# Redesigning a helical minibinder against a UPF0113 domain-containing protein

The target was a UPF0113 domain-containing protein from *Ignicoccus*.

Target sequence: MSRVRPEAPSFRELARCLGAEPKVKLLRKGSSLCAGYSGCSFYVERKNAVTPGGVKLLARWAKRGVVKAPDERRAMLFLYGKDLFEFELVEPPCERGYVLVYWDDVLLGLGMIKKGIVLNLLDFGEFLRRGY

Starting binder, the first reference: NELIERLYRFLEKNASNKEALIRLLRFVIRLLRRIRARRRENGSLSREIRKMKYQLIILLFEIMSILRERNEFDDSDEEFIEVIEEVIKFIAEQ

Predicted complex (target, then binder):
């Protein structure tokens, strides 16, 4: 039985938690938020929750909340939606527990530390699991 | 990393152009297939090439997410469905 995945935070909440202050123009489109130089180039929030693009953007500016998968196998499992039961803590998270999840210097997604486990909140493979 | 950066700049510039995104997606798949072939020939991959592999997989997912979100991801589009099936197959092999 699949576990119920916690909801991803909004872009603003995640930015605050990560201590990230990206210098980009944002455009609100209903429950979505996009970024770009001269318009909407990519979405950073959809349905009031941060997107993979939003996570990647914030990762460039993050000062808190960084963990690393211990090996390539665990990294692959995280990319496919699994939690991390072992990890290296690189930068402590804010009290909400949000962490960017890496293998080496490759960003895999967003997690949340809870009871010594990194719960998978958003991995960059999510699209394939939901179907088309 | 110079290649990955160029691909992301292309993605950002062309995010509203379905044809350009599909061409980029196919290019990324071709790169992933070449990496797989290199692994089969050499028995292994260097750490740098493995990092590039994961960066390409992540870029591929971003392209697909953009197409889906813009309502340009149509399950009746045979060309697009073929690309998606290639992606799923590639992921299952890793």
């Amino acid at each position: 039985m699949s576990r119920v995945r916690p909801e991803a935070p909004s872009f603003r909440e995640l930015a605050r938690c990560l201590g990230a202050e990206p210098k980009v123009k944002l455009l609100r489109k209903g429950s979505s938020l996009c970024a770009g130089y001269s318009g909407c180039s990519f979405y950073v929030e959809r349905k009031n929750a941060v997107t993979p693009g939003g996570v990647k953007l914030l990762a460039r500016w993050a000062k808190r909340g960084v963990v690393k998968a211990p090996d390539e196998r665990r990294a692959m499992l995280f990319l496919y939606g699994k939690d991390l039961f072992e990890f290296e803590l690189v930068e402590p998270p804010c009290e909400r527990g949000y962490v960017l999840v890496y293998w080496d210097d490759v960003l895999l997604g967003l997690g949340m530390i809870k009871k010594g486990i990194v719960l998978n909140l958003l991995d960059f493979g999510e699209f394939l699991r939901r179907g088309y | 990393n110079e290649l990955i950066e160029r691909l992301y700049r292309f993605l950002e510039k062309n995010a509203s152009n379905k044809e350009a995104l599909i061409r980029l997606l196919r290019f990324v798949i071709r790169l992933l297939r070449r990496i797989r072939a290199r692994r089969r020939e050499n028995g292994s991959l260097s750490r740098e090439i493995r990092k590039m592999k994961y960066q390409l997989i992540i870029l591929l997912f971003e392209i697909m997410s953009i197409l889906r979100e813009r309502n340009e991801f149509d399950d009746s589009d045979e060309e697009f469905i073929e690309v998606i099936e290639e992606v799923i197959k590639f992921i299952a092999e890793q």

Every structure and every effect below was computed by a predictive model rather than measured, and real binding may differ.

## The loop between helices 3 and 4

The first mutant carried a single edit, F73L, in the binder's loop between helices 3 and 4. Basically, F73L pushed predicted binding sharply upward. In the reference, Phe73 had lain against the target's Phe127 and Tyr132; Leu73 held no lasting contact with the target. Elsewhere, the binder's Ile84 gained contact with Phe127, and its Tyr54 exchanged a hydrogen bond to the target's Glu72 for contact with Leu79. The contacts do not account for so large a gain, although a smaller side chain in the loop may have let its neighbours settle differently. F73L was carried into the reference.

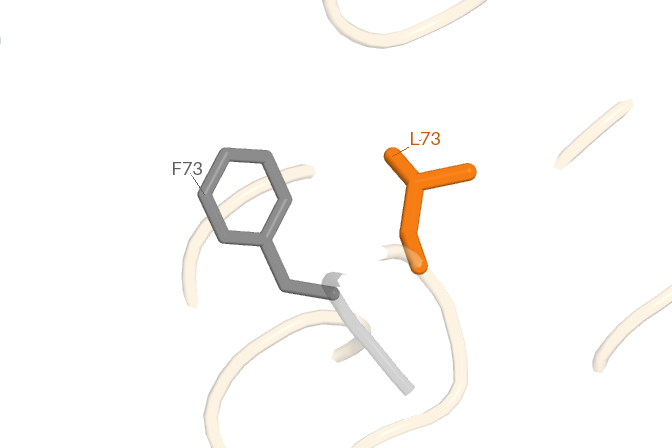
Close-up of F73L, with the old binder laid onto the new pose, the old side chain in gray and the new one in orange; no target residue (blue elsewhere) is close enough to be drawn. Throughout, dashed lines are the polar contacts of just the one model drawn; the description keeps to bonds found in a majority of the models.

## The central face of helix 3

The next mutant tested I58L, midway along helix 3. Applied to this binder, I58L was predicted to be detrimental to binding the target. Ile58 had touched the target's Phe124, whereas Leu58 reached Leu79 and Leu108 as well. The two side chains are equally greasy and similar in size, so the wider local contact does not explain the loss. Two contacts farther away disappeared, Ile84 with Phe127 and the binder's Gln94 with Met76, which may be part of the answer. The reference kept Ile58.

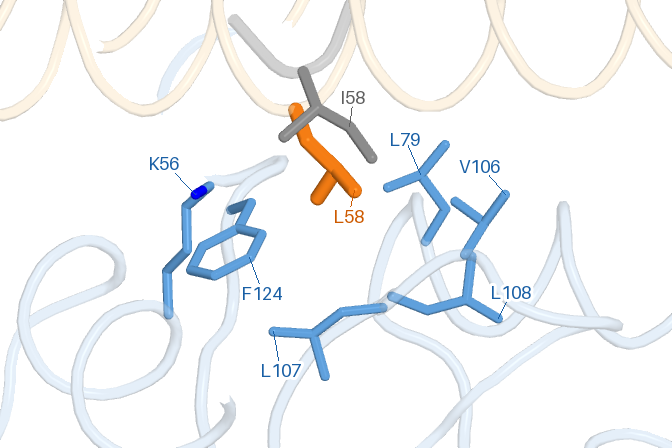
Close-up of I58L with the target's Lys56, Leu79, Val106, Leu107, Leu108 and Phe124.

Four edits on helix 3 then came together: R47N, R50H, Y54R and E62K. All told, this variant was predicted to bind the target much more weakly. In the reference, Arg47 paired with the target's Asp104, Arg50 with Glu72 and Glu62 with Lys56, while Tyr54 rested on Met76, Leu79 and Trp103. The mutant could not be placed on the target with any confidence, so its new contacts cannot be read. A likely reason is charge: the set weakened or reversed three ionic pairs and set an arginine where an aromatic ring had met a largely greasy surface. The four effects cannot be separated, and none of the edits was kept.

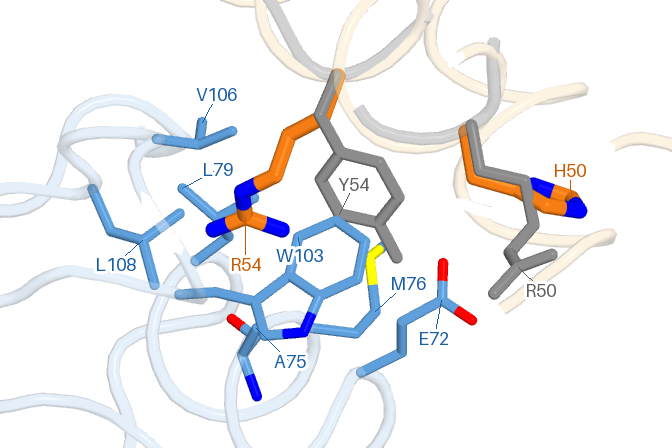
Close-up of Y54R and R50H, with the variant laid onto the earlier design's pose, beside the target's Glu72, Ala75, Met76, Leu79, Trp103, Val106 and Leu108.

## Contacts shared by helices 1, 3 and 4

The following mutant spread four edits over three helices: Y8N on helix 1, Y54V and E69D on helix 3, and A92R near the end of helix 4. The combined change seemed to help, by the model's prediction. Asn8 kept the hydrogen bond that Tyr8 had made to the target's Lys56. Val54 touched only Trp103, a smaller footprint than tyrosine's. Asp69 gave up the salt bridge to Arg46 but stayed against it, with a hydrogen bond from its own backbone. Arg92 was the clearest addition: Ala92 had touched nothing, while the arginine side chain hydrogen-bonded to the backbone of Leu128. The whole pose shifted as well, and the binder's Lys53 gained a salt bridge to Glu72. The new polar contacts may have contributed, but this mutant alone could not say which edit mattered. All four joined the reference.

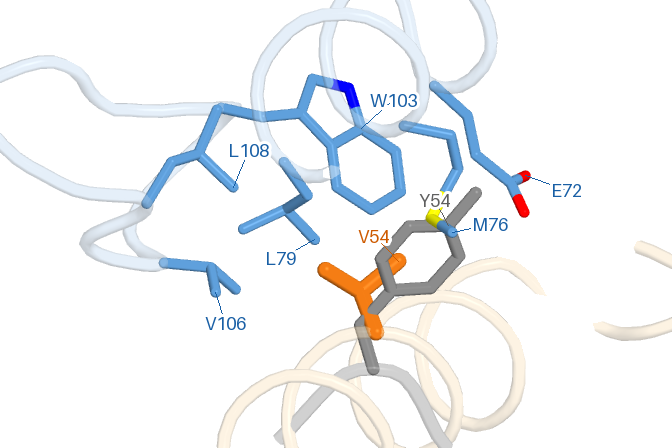
Close-up of Y54V with the target's Glu72, Met76, Leu79, Trp103, Val106 and Leu108.

R50M on helix 3 was next paired with I91W on helix 4. Note re R50M with I91W: the pair was predicted to weaken affinity for the target severely. Met50 still lay against Glu72 but, being uncharged, could not keep arginine's salt bridge. Trp91 stayed in contact with the target's Tyr80 and Leu128, yet the hydrogen bond from the residue 91 backbone to Tyr80 was gone, as was Arg92's bond to the Leu128 backbone. Losing polar contacts at both ends of the interface probably outweighed the larger ring, though the two edits were not tested apart. The reference stayed as it was.

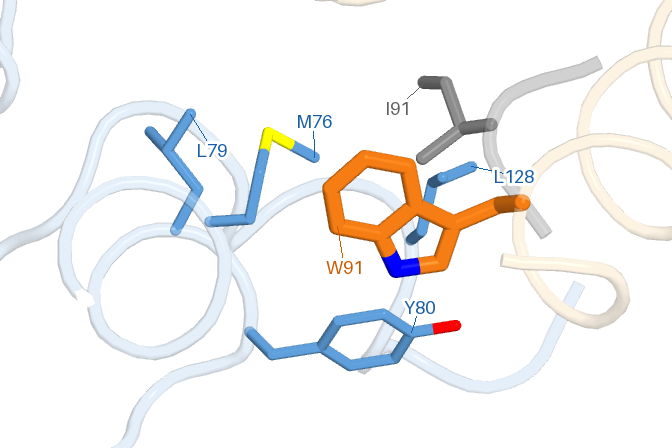
Close-up of I91W with the target's Met76, Leu79, Tyr80 and Leu128.

## Helix 4 and the core of helix 3

I81V, at the start of helix 4, was tried alone. As far as binding the target goes, I81V was predicted to be neutral. Neither isoleucine nor valine at this position held a lasting contact with the target, which fits the small effect of trimming one greasy side chain to another. The binder's Arg70 gained a hydrogen bond to the backbone of Ser41, without visible benefit. The edit was not carried forward at this point.

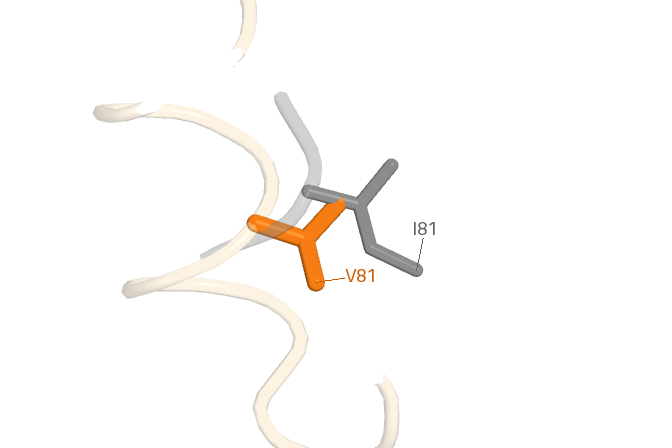
Close-up of I81V; no target residue is close enough to be drawn.

The next mutant combined R47Q, R50I and I58R on helix 3 with I88L on helix 4. Basically, this set of edits pushed predicted binding downward. Gln47 only grazed Trp103 and lost the salt bridge to Asp104; Ile50 touched Glu72 and Trp103 but lost its ionic pair too. Arg58 kept contact with Leu79 and hydrogen-bonded through its side chain to the Leu107 backbone, yet it sat close to the target's Lys56, a like charge. Leu88 moved from Tyr132 to Phe127. Less favourable pairing of charges is a plausible cause, but the share of each edit is unknown. None was kept.

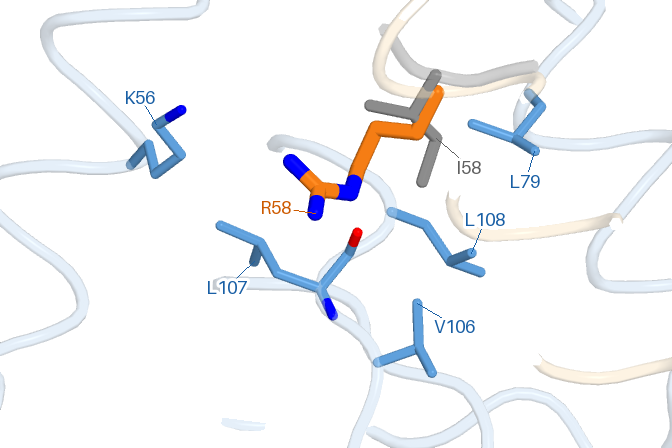
Close-up of I58R with the target's Lys56, Leu79, Val106, Leu107 and Leu108.

F61A then removed an aromatic ring from helix 3. Applied to this binder, F61A was predicted to be detrimental to binding the target. Phe61 had filled a greasy patch formed by Tyr80, Phe124 and Phe127; Ala61 made only faint contact with Phe124, Gly125 and Phe127. Asn8 and Arg92 also lost their hydrogen bonds to the target, while Ile58 gained contact with Phe124. As this edit stood alone, the loss can be assigned to it, and the simplest inference is that alanine is too small to cover the patch. Phe61 stayed in the reference.

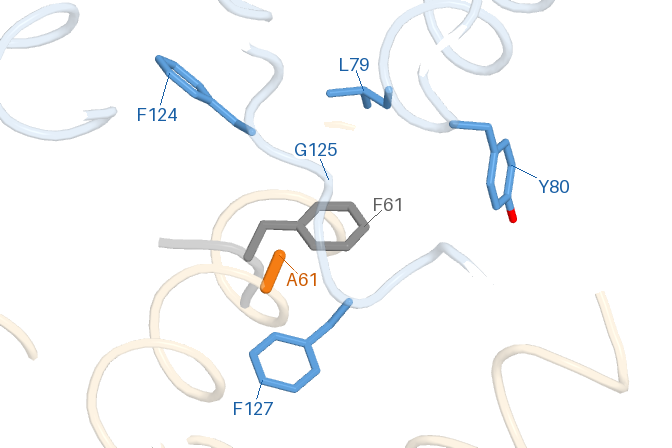
Close-up of F61A with the target's Leu79, Tyr80, Phe124, Gly125 and Phe127.

## The far end of helix 4

R92L tested the arginine near the end of helix 4 by itself. All told, the R92L variant was predicted to bind the target far more weakly. The reference's Arg92 hydrogen-bonded through its side chain to the backbone of Leu128, and Leu92 held no lasting contact. Phe61 and Ile58 shifted too, each gaining one contact and losing another. Leucine has no polar group with which to replace the lost bond, which probably explains much of the drop. Arg92 was retained.

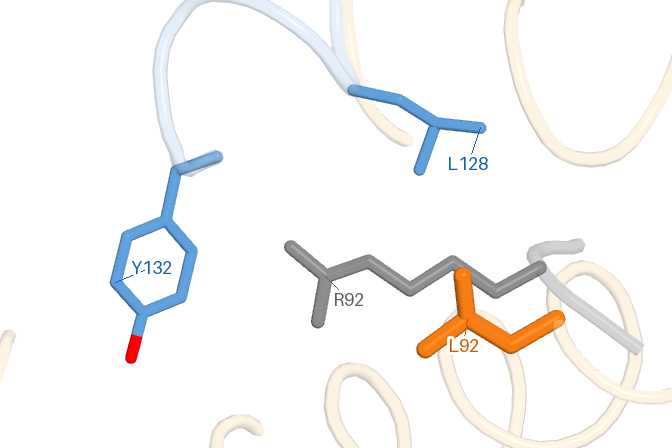
Close-up of R92L with the target's Leu128 and Tyr132.

Q55H on helix 3 was combined with I88V on helix 4. The paired change seemed to hurt predicted binding. His55 kept the contact with Val106 that Gln55 had made. Val88 turned from Tyr132 to Leu128, while Ile84 took up contact with Tyr132 and Val54 with Val106. On this count little was lost, so the contacts do not explain the result, and neither edit can be singled out. The reference kept Gln55 and Ile88.

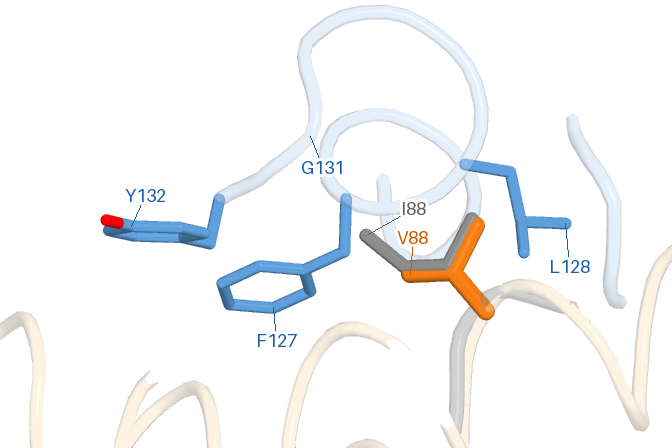
Close-up of I88V with the target's Phe127, Leu128, Gly131 and Tyr132.

Another mutant joined R47Y and R68M on helix 3 to I88F and I91V on helix 4. Note re these four edits: together they were predicted to weaken affinity for the target. Tyr47 lay against Trp103 and hydrogen-bonded to Asp104, but the salt bridge was gone. Met68 still touched Phe127 while losing the ionic pair with Glu126. Phe88 reached both Leu128 and Tyr132, whereas Val91 kept Leu128 and lost Tyr80 altogether. Arg92 lost its hydrogen bond as well. The loss of two positive charges that faced acidic residues may have outweighed the added aromatic contact. No edit was carried forward.

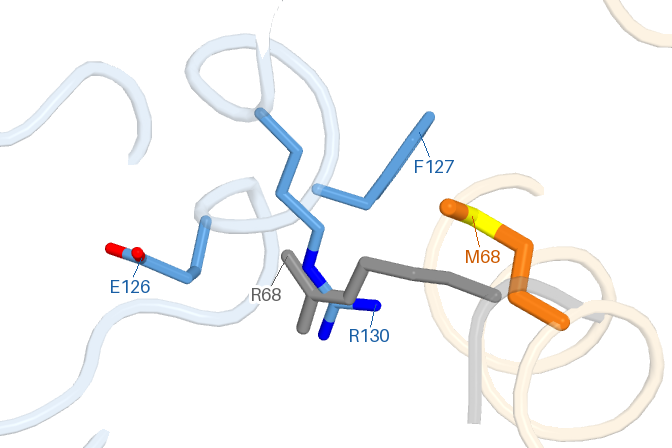
Close-up of R68M with the target's Glu126, Phe127 and Arg130.

I81V returned, this time with I91L. As far as binding the target goes, the pair was predicted to be beneficial. Residue 81 again touched nothing. Leu91 preserved the backbone hydrogen bond to Tyr80 and the contact with Leu128, although its side chain no longer lay against Tyr80. Because I81V alone had made almost no difference in the same reference, I91L probably supplied most of the gain. Why leucine should surpass isoleucine is not evident from the contacts. Both edits entered the reference.

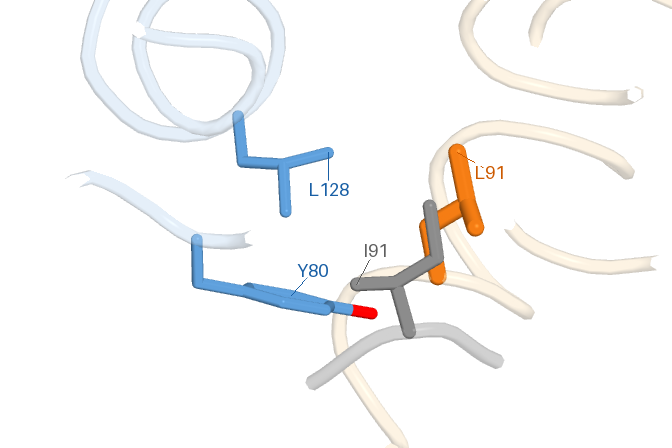
Close-up of I91L with the target's Tyr80 and Leu128.

## Side-chain size along helices 3 and 4

V54F and L91F put two phenylalanines into the new reference. Basically, V54F with L91F pushed predicted binding steeply downward. Phe54 touched more of the target than Val54 had, adding Ala75, Leu79 and Leu108 to Glu72, Met76 and Trp103. Phe91 lay against Tyr80 and Leu128 but lost the backbone hydrogen bond to Tyr80, and Arg92 lost its bond to Leu128. The added bulk may have disturbed these polar contacts, though which ring was responsible is unresolved. Val54 and Leu91 remained.

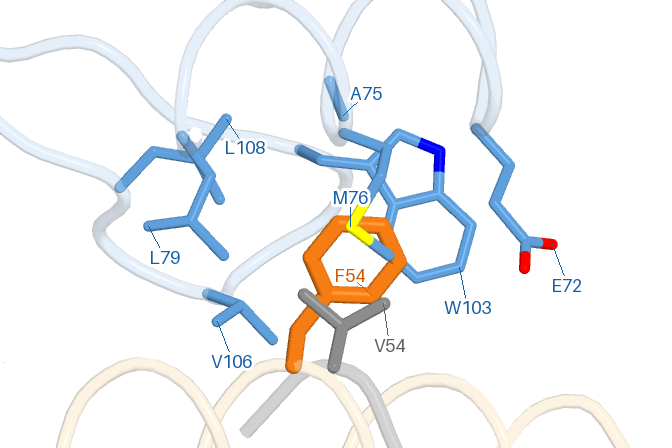
Close-up of V54F with the target's Glu72, Ala75, Met76, Leu79, Trp103, Val106 and Leu108.

R47Q on helix 3 came next with I84A on helix 4. Applied to this binder, the pair was predicted to be detrimental to binding the target. Gln47 only skimmed Trp103 and Asp104, with no salt bridge, while Ala84 still touched Tyr132. Val54 also lost contact with Met76, and Glu62 with Lys56. Glutamine's lack of charge offers a reasonable explanation, but the smaller side chain at 84 may have contributed. The reference was unchanged.

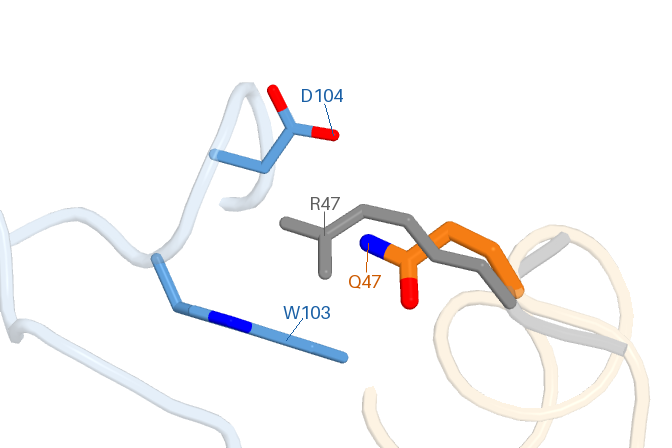
Close-up of R47Q with the target's Trp103 and Asp104.

F61A was then combined with S65F, one turn further along helix 3. All told, this variant was predicted to bind the target much more weakly. Ala61 kept Phe124 but lost Leu79 and Tyr80. Phe65 settled against Thr51, Pro52 and Phe127, where Ser65 had made only slight contact. The hydrogen bonds from Leu91 and Arg92 both vanished. F61A had been harmful alone, and a new ring one turn away evidently did not make up for the missing one; whether S65F did harm of its own is unknown. Neither edit was kept.

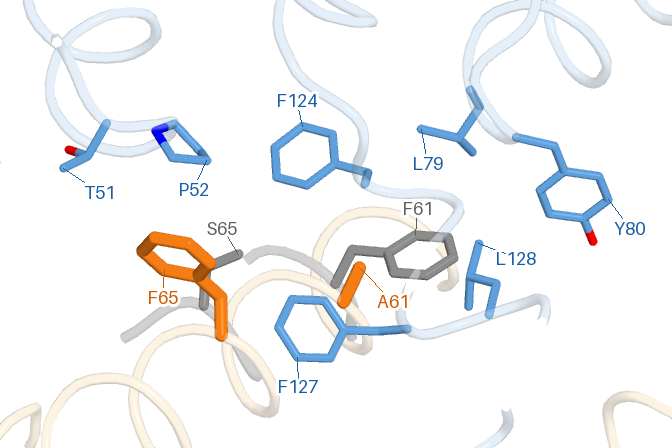
Close-up of F61A and S65F with the target's Thr51, Pro52, Leu79, Tyr80, Phe124, Phe127 and Leu128.

## The borders near Ser41 and Lys56

S16G altered the loop after helix 1. The S16G change seemed to do nothing appreciable to predicted binding. Both serine and glycine only brushed the target's Ser41, so little side-chain contact was at stake. The binder's Glu12 gained a salt bridge to the target's Arg60, with no clear advantage. Ser16 was kept.

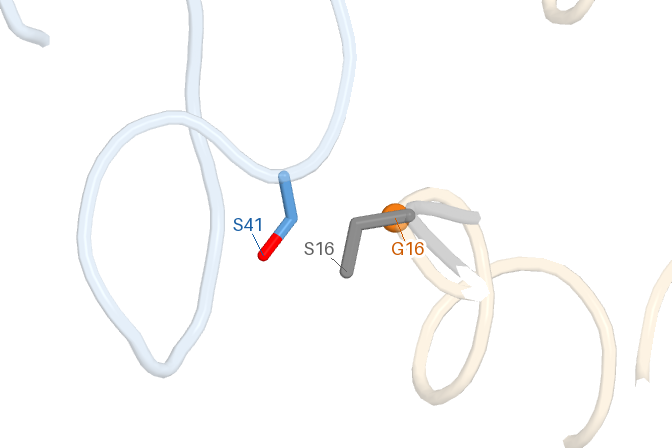
Close-up of S16G with the target's Ser41.

E62N replaced an acidic residue on helix 3. Note re E62N: it was predicted to leave affinity for the target about as it was. Glu62 had formed a salt bridge to Lys56; Asn62, without a charge, made only light contact with Pro52, Lys56 and Phe124. Phe61 meanwhile gained Phe127. The ionic pair at this border therefore seems to have contributed little overall. The reference retained Glu62.

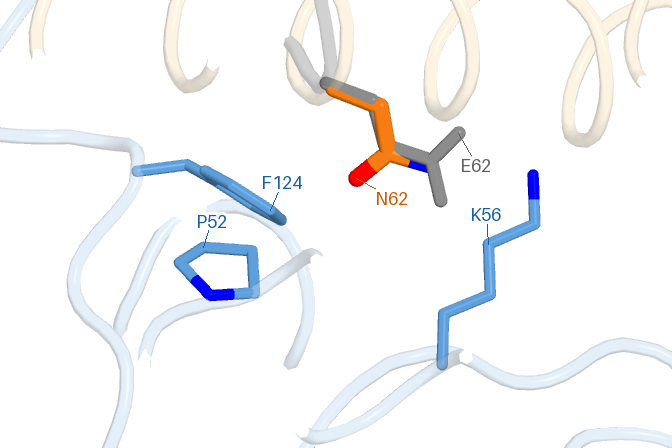
Close-up of E62N with the target's Pro52, Lys56 and Phe124.

## The final complex

The best design overall was the reference established by I81V with I91L. It combined Y8N, Y54V, E69D, F73L, I81V, I91L and A92R, and was predicted to bind far better than the starting binder.

Final binder sequence: NELIERLNRFLEKNASNKEALIRLLRFVIRLLRRIRARRRENGSLSREIRKMKVQLIILLFEIMSILRDRNELDDSDEEFVEVIEEVIKFLREQ

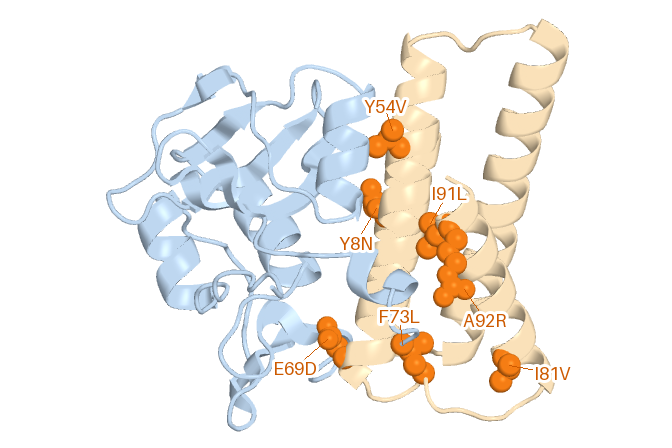
The whole final complex, with the target in pale blue, the binder in pale orange and the side chains that differ from the start shown as orange spheres.

## What this target wants from a binder

The predictions favored a greasy centre framed by well-placed charges. On helix 3, Phe61 was the best-supported anchor: it covered Leu79, Tyr80 and Phe124, and alanine failed there both alone and beside a new phenylalanine. Position 58 favored isoleucine. Leucine was worse by itself, despite touching more of the target, and arginine appeared only in a losing combination.

Helix 4 favored Arg92, whose side chain reached the Leu128 backbone and whose removal alone was costly. At position 91, leucine looked best. Tryptophan, valine and phenylalanine all came in losing combinations, and all lost the backbone hydrogen bond to Tyr80. Ile88 was also best left alone, though its replacements were never tested singly.

Positive charge appeared to suit positions 47 and 50, opposite Asp104 and Glu72. Every replacement tried there fell in a losing mutant, but always with other edits, so the support is suggestive. Lys51 and Lys53 faced the same acidic residues, with Lys51 also pairing with Asp105, and were never varied.

Leucine was strongly favored over phenylalanine at loop position 73. Valine at 54 belonged to a winning set, while arginine and phenylalanine there belonged to losing ones. Positions 16, 62 and 81 tolerated the modest single edits tried.

The predictions advised against giving up charges that face the target's acidic residues, placing positive charge near Lys56, and adding aromatic bulk merely to touch more surface. More contact did not reliably mean stronger predicted binding.